# Side-chain swaps in a minibinder against 2-hydroxychromene-2-carboxylate isomerase

The target is 2-hydroxychromene-2-carboxylate isomerase from Bacillaceae, possibly a single domain of it.

Target sequence: MTVKIQVFSDFVCPFCFIGEEPLRQAVEGKDVEVEFMPFELRPYPMEGMSPNSDYIQQAYKQSVQPLAQRFGVQMELPMDLDPVPHTHLAHQGYQFAKEHGVGQAYVDAVFKAYWQEGQNIGDVTVLTGIVRELGLNEAAFQDAITGGTYVQDHKEALNLAKNAEVQAVPTFIIGNQKLQGLHSKESIEQVIEDEANGGMFEGASCGPEGC

The starting binder, 94 residues: GLENLSDEELFEKAKEIINYKFMMAMLGKGIVAALQEQLFKKMSNELKIKTLDYLLERLDKRIKRGWSKELIEEAKEEVRELKKEYEEKLKEEQ

In silico complex, binder last:
């Protein structure tokens, strides 16, 4: 049975980037479908945060870096991108890429551009370069983004996170189970196995209201 | 600024930080670092302890909501160790 995974995520969330690695390892060679679900930590046009604040620097050093090391992820906070870029255009670009069959490749490229290459993923020129490297039509992409083609699709995608009561990112919905925050490869693998073997357990068991 | 906030206002600010950092999936040391940087210099040791107790309560609730038990228990231990330091300081003040 194919297990479906929805990953609620934002490109500028450091734990979302770290969480890609255990997920990738957990799904390797398994009958699993993974879908990226847009989330914005600071929705456009909310004022962005400065990566140079003492508060961000200490939180990054004390929390993000140890967990990146634990999960084997190389990353750097882009200090010269101040404030942290809004991601609404990057997410609209995801709608374009998904429509052309390369959604996950686009997600991987945007994460890498920000966390490993220090590029401004709020900039249409940067996003256009990513789309070009994926073999997609640059002019069609730029016209779609500047013309607002995917604004409504993105708004609807954000509503899916609200309706799923996503309270933190990353959040993984694996079959009928909800995993919040970072999880180990082994934790994710166990849930995939449980959902592949259990199938319709809510339909075959007592409801949430009991027996 | 923060320099003229009451204990109640400081505690409300601390809760906002804790809950926002959970939205960003931060745990333990990262949340503590944010609290120390922004608020703890303006708090009594008693209020720091109260704030860390609130954080421990929020961490406990996270396991039922699908957070990693392994990572949460590690984060709780980090918070408990810091709480012990402030408890010792409070005892010395008395």
């Amino acid at each position: 049975m194919t297990v479906k995974i929805q990953v609620f995520s934002d490109f500028v969330c450091p734990f979302c980037f770290i969480g890609e690695e255990p997920l990738r390892q957990a799904v390797e060679g398994k009958d699993v479908e993974v879908e990226f679900m847009p989330f914005e930590l600071r929705p456009y046009p909310m004022e962005g945060m400065s990566p140079n604040s003492d508060y961000i620097q200490q939180a990054y050093k004390q929390s993000v870096q140890p967990l990146a090391q634990r999960f084997g992820v190389q990353m750097e906070l882009p200090m010269d991108l101040d404030p942290v870029p809004h991601t609404h255009l990057a997410h609209q670009g995801y709608q374009f890429a998904k429509e052309h069959g390369v959604g996950q490749a686009y997600v991987d490229a945007v994460f890498k551009a920000y966390w490993q290459e220090g590029q401004n993923i709020g900039d249409v020129t940067v996003l256009t370069g990513i789309v070009r490297e994926l073999g997609l039509n640059e002019a069609a992409f730029q016209d779609a983004i500047t013309g607002g083609t995917y604004v409504q699709d993105h708004k609807e995608a954000l509503n899916l996170a609200k309706n799923a009561e996503v309270q933190a990112v990353p959040t993984f919905i694996i079959g009928n189970q909800k995993l919040q925050g970072l999880h180990s490869k082994e934790s994710i693998e166990q849930v995939i196995e449980d959902e592949a073997n259990g199938g319709m357990f809510e339909g075959a068991s007592c409801g949430p209201e009991g027996c | 600024g923060l320099e003229n906030l009451s204990d109640e206002e400081l505690f409300e600010k601390a809760k906002e930080i804790i809950n926002y950092k959970f939205m960003m999936a931060m745990l333990g040391k990262g949340i503590v670092a944010a609290l120390q940087e922004q608020l703890f210099k303006k708090m009594s040791n008693e209020l720091k302890i109260k704030t860390l107790d609130y954080l421990l309560e929020r961490l406990d609730k996270r396991i039922k909501r699908g957070w990693s038990k392994e990572l949460i228990e590690e984060a709780k231990e980090e918070v408990r160790e810091l709480k012990k330091e402030y408890e010792e300081k409070l005892k010395e003040e008395q």

The target site combines a helical face (F15, D54 to R70), loops carrying L41 and V169, and a strand and loop running from K178 to H183. All structures and binding changes here are a model's predictions rather than observations. Swaps always refer to the binder, and each variant is compared with the working design, the best so far.

## G30T, Q38L, S68L

With G30T and Q38L in helix 2 and S68L in a loop, the variant comes out far behind in the prediction. Binder S68 rests against target H183 and hydrogen-bonds to it through the backbone, while G30 and Q38 only graze the target. Extra bulk may crowd the interface, but the variant cannot be placed reliably. The start remains the working design.

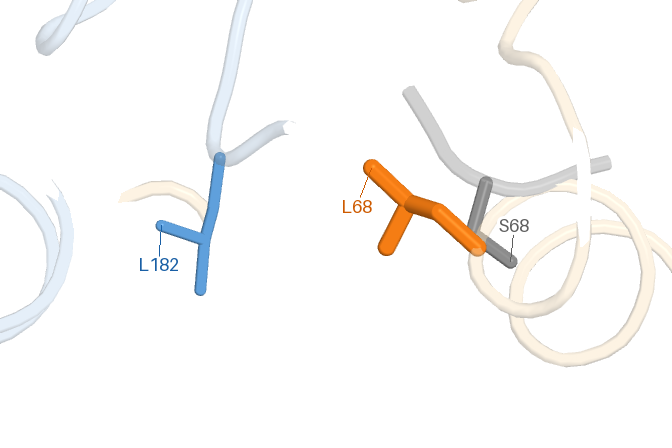
S68L near target L182, with the old binder laid onto the new pose, the old side chain gray, the new one orange and the target blue. These views use one predicted model apiece and draw its polar contacts as dashes; a bond that most other predictions lack is treated as absent in the text.

## A25L, L27S

The loop swaps A25L and L27S come out behind in the prediction and are dropped. S27 gains hydrogen bonds to target S63, but L25 only brushes target F15, where alanine packed. Binder M23 also loses its backbone hydrogen bond to target V169, which suggests that the altered loop sits less well.

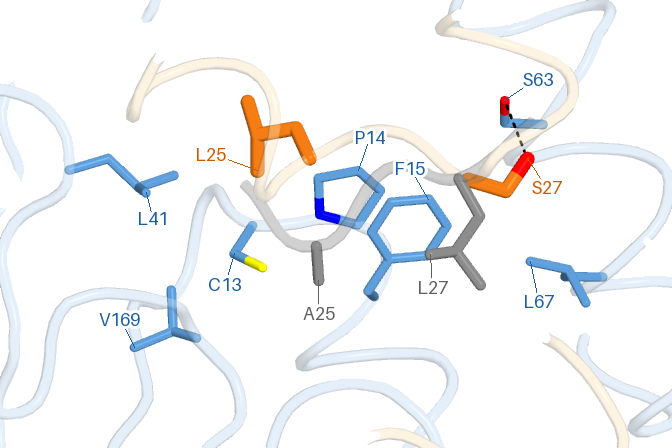
A25L and L27S among target F15, S63, L67 and V169.

## Y20I, L27F, L71D

Y20I in helix 1, L27F in the following loop and L71D in helix 4 put the variant far behind in the prediction. Binder Y20 originally meets target M49, and L71 meets target L182. A carboxylate is a poor partner for leucine, though without a dependable pose the cause stays open. Nothing is kept.

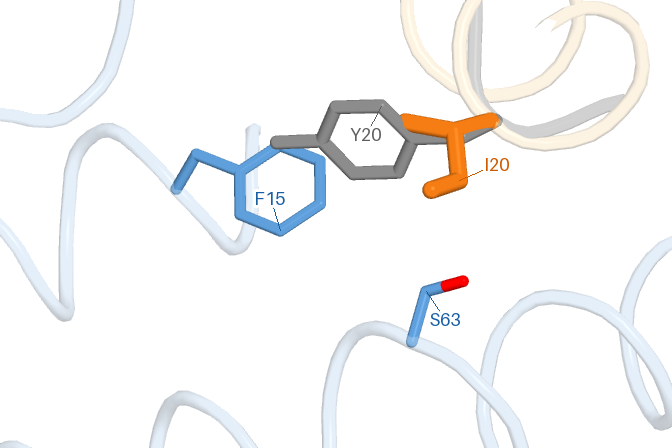
Y20I near target F15 and S63, with the old binder overlaid on the new pose.

## K29E, S68T

Pairing K29E in helix 2 with the loop swap S68T comes out far behind in the prediction, so neither is retained. One reverses a charge lying against target Q62, and the other adds a branch beside target H183. No trustworthy arrangement emerges to show which matters.

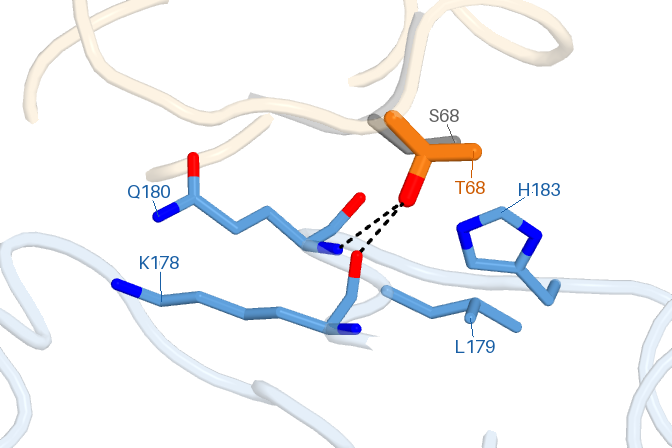
S68T near target Q180 and H183, with the old binder overlaid.

## Y20F, M26D

With Y20F in helix 1 and M26D in the next loop, the variant comes out far ahead in the prediction and becomes the working design. F20 leans on target R42, where tyrosine met M49. D26 gives up target A59, keeps F15 and adds a hydrogen bond to S63. Binder M24 also picks up target P14 and F15. A carboxylate suits a serine hydroxyl, but either swap could drive the gain.

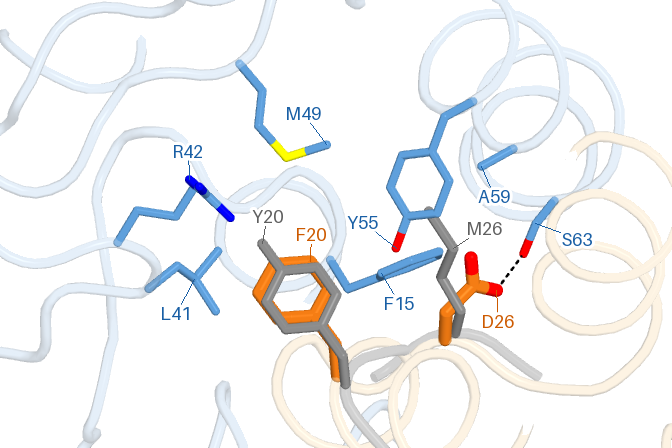
M26D and Y20F with target F15, R42, M49 and S63.

## D26E, L27P, E37S

D26E and L27P in the loop, with E37S in helix 2, come out ahead in the prediction and are carried forward. E26 preserves the contacts with target F15 and S63. P27 settles against target F15 and L67, where leucine had no steady partner. S37 still touches target D54 but no longer places a negative charge beside it. Better packing and less repulsion plausibly both help.

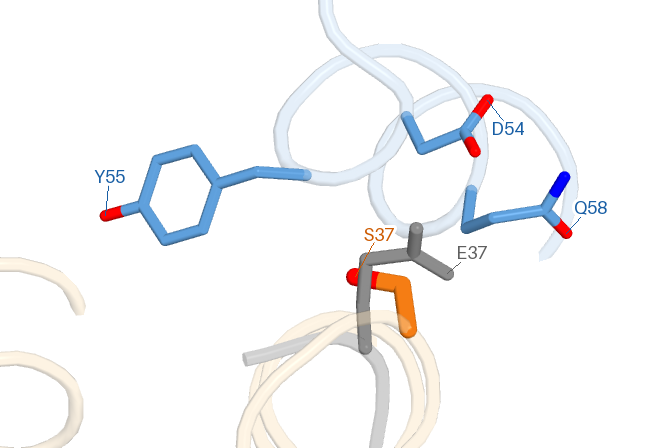
E37S beside target D54, Y55 and Q58.

## M23W, M24I, S37I

The variant carrying M23W and M24I in helix 1 and S37I in helix 2 falls far behind in the prediction and is discarded. Position 23 trades target F39, L41 and the V169 backbone bond for A59. Position 24 leaves target P14, F15 and L41 for A168, and position 37 moves from target D54 to Q58. Binder F20 and K21 lose contacts too, suggesting that helix 1 is unseated.

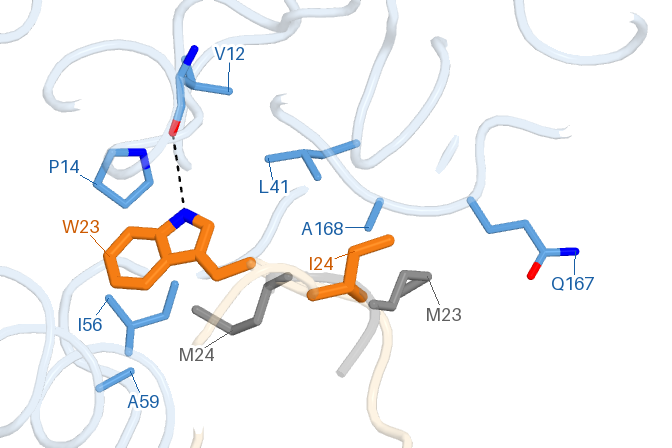
M23W and M24I near target L41, A59 and A168, with the old binder overlaid.

## W67K, S68D, L71D

Loop swaps W67K and S68D, with L71D in helix 4, come out far behind in the prediction. In the working design, which stands, W67 covers target A168, Q180 and G181, S68 bonds to target H183, and L71 touches target L182. Charges probably replace this packing poorly, although the variant's placement is too uncertain to tell.

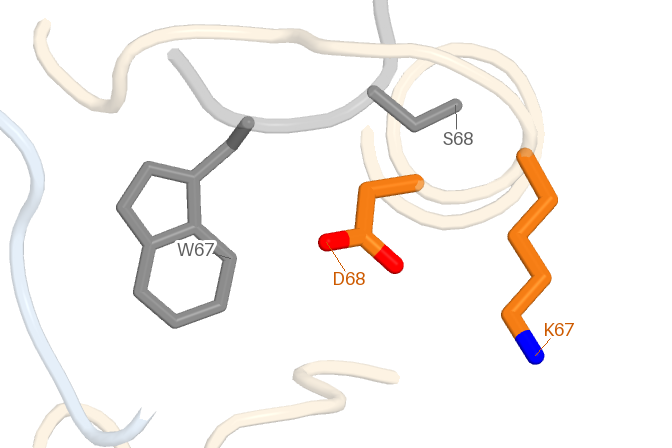
W67K and S68D, with the old binder overlaid and no target residue close enough to draw.

## M23W, A34R, W67Y

Combining M23W in helix 1, A34R in helix 2 and W67Y in a loop leaves the variant behind in the prediction. The binder shifts, and W23 nestles among target P14, F15, Y55 and their neighbors, abandoning F39, L41 and V169. R34 adds target Q58, while the smaller Y67 loses target A168. The new packing apparently fails to repay these losses, and the swaps are dropped.

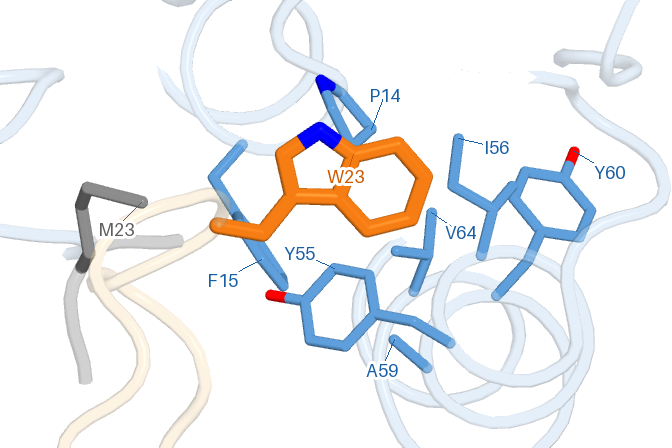
M23W among target P14, F15, Y55 and Y60, with the old binder overlaid.

## K21F, M24A, A25G

K21F and M24A in helix 1, plus A25G just beyond it, come out ahead in the prediction and enter the working design. Lysine met only target Y55, whereas F21 also reaches I56 and A59, a nonpolar patch suited to a ring. A24 keeps target L41 but releases P14 and F15. G25 forms a backbone hydrogen bond with target V169, perhaps because smaller residues allow a closer approach. Binder Q38 gains a hydrogen bond to target D54.

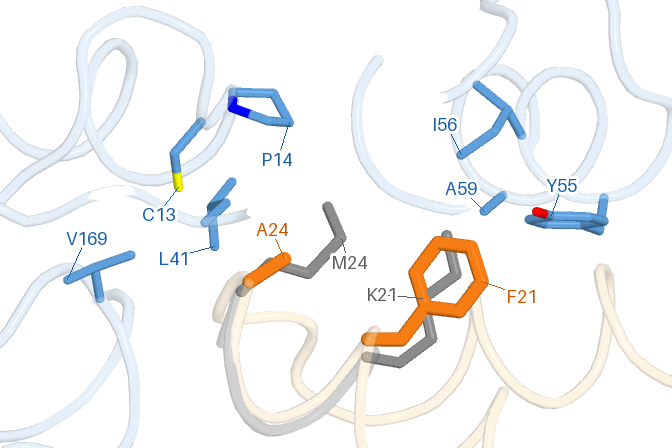
M24A and K21F with target L41, Y55, I56 and A59.

## F21G, A24Q, P27L

With F21G and A24Q in helix 1 and P27L in the loop, the variant comes out behind in the prediction and is set aside. Neither G21 nor L27 holds a steady contact. Q24 keeps target L41 and adds a hydrogen bond to Y55, seemingly too little to replace the packing of both rings.

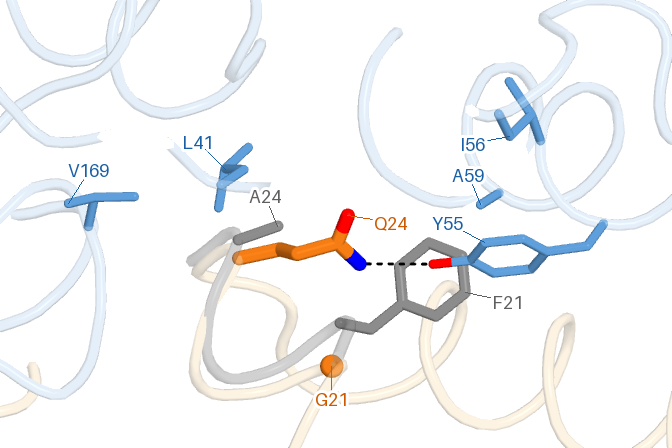
A24Q and F21G with target L41, Y55, I56 and A59.

## M23F, G30H, W67N

M23F in helix 1, G30H in helix 2 and the loop swap W67N land far behind in the prediction, and none is adopted. They stiffen the side chain facing target F39 and L41, add bulk near target A59 and S63, and remove the ring lying on target Q180. Any of these might explain why no reliable complex emerges.

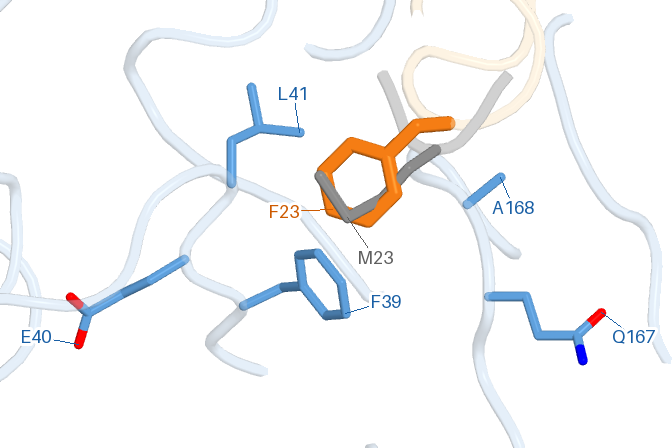
M23F near target F39, L41 and A168.

## A24R, A34V, E70D

A24R, A34V and E70D, in helices 1, 2 and 4, come out far behind in the prediction and are rejected. The binder's alanines sit against target L41 and Y55, while its E70 only skims target R70. Crowding at the alanine positions is a reasonable guess, with no firm pose to confirm it.

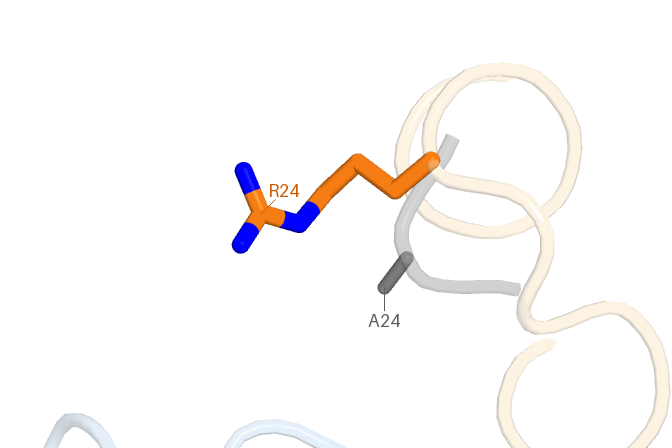
A24R, with the old binder overlaid and no target residue close enough to draw.

## A24P, R58Q

A24P in helix 1 and R58Q in helix 3 come out about level in the prediction, leaving the working design unchanged. Proline touches target L41 as alanine does, so a compact residue seems sufficient. Binder position 58 has no steady target contact in either form.

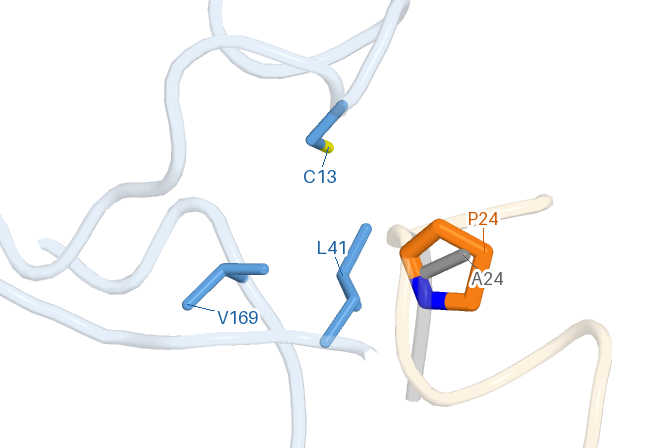
A24P beside target C13, L41 and V169.

## K29R, A33K

The helix 2 swaps K29R and A33K finish roughly even in the prediction and are not kept. R29 hydrogen-bonds to the side chain and backbone of target Q62, which lysine hardly reached. K33 retains alanine's contacts with target Q58 and Q62. The extra bonds may merely replace bonds to water.

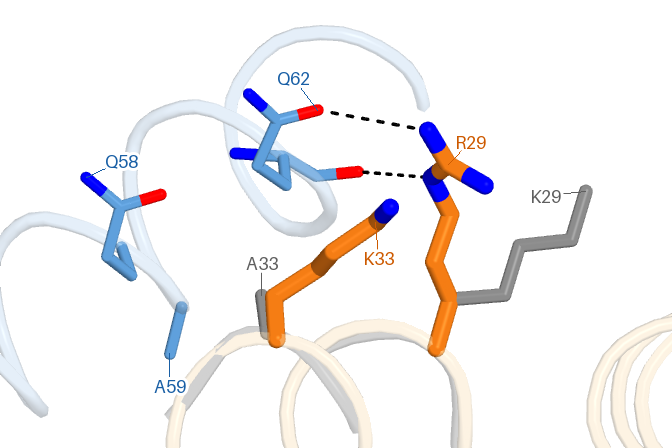
A33K and K29R with target Q58, A59 and Q62.

## F21R, P27E, Q38R

F21R in helix 1, P27E in the loop and Q38R in helix 2 come out behind in the prediction and are dropped. R21 and E27 only graze target A59 and L67, consistent with charges suiting these nonpolar patches poorly. R38 lies against target Y55 instead of bonding to D54, despite that residue's opposite charge.

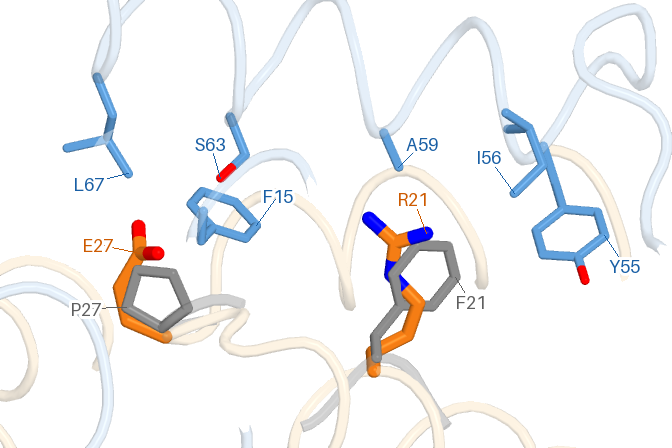
P27E and F21R with target F15, Y55, A59 and L67.

## The final design

The best design comes from the K21F, M24A, A25G variant and is far ahead of the start in the prediction. Altogether it carries Y20F, K21F, M24A, A25G, M26E, L27P and E37S.

Final sequence: GLENLSDEELFEKAKEIINFFFMAGEPGKGIVAALQSQLFKKMSNELKIKTLDYLLERLDKRIKRGWSKELIEEAKEEVRELKKEYEEKLKEEQ

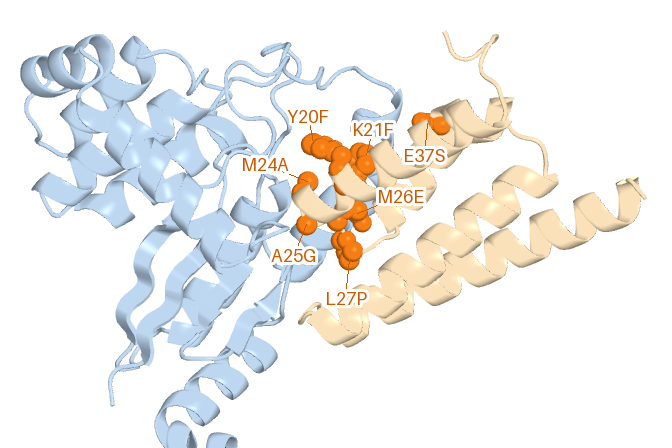
The final complex, with the target pale blue, the binder pale orange and side chains that differ from the start as orange spheres.

## What this target wants

Because the swaps come in groups, preferences at single positions are inferences. The predictions favor a close fit along binder positions 20 to 27. This means phenylalanines at 20 and 21 for target R42/M49 and Y55/I56/A59, methionine at 23 for target F39 and L41, and a compact residue at 24. Glycine at 25 joins M23 in backbone bonding to target V169. An acid at 26 meets target S63, and proline at 27 covers target F15 and L67.

Elsewhere, they favor neutral polar residues at binder 37 and 38 beside target D54. They also favor keeping binder W67, S68 and L71 against target Q180 to H183, where the R65 and G66 backbones also bond. Binder E74 retains a salt bridge to target R70, though no variant tests it.

The predictions argue against aromatic rings at binder 23, added bulk at 25, 30, 34 or 68, and charges replacing the nonpolar residues at 21, 27, 67 or 71.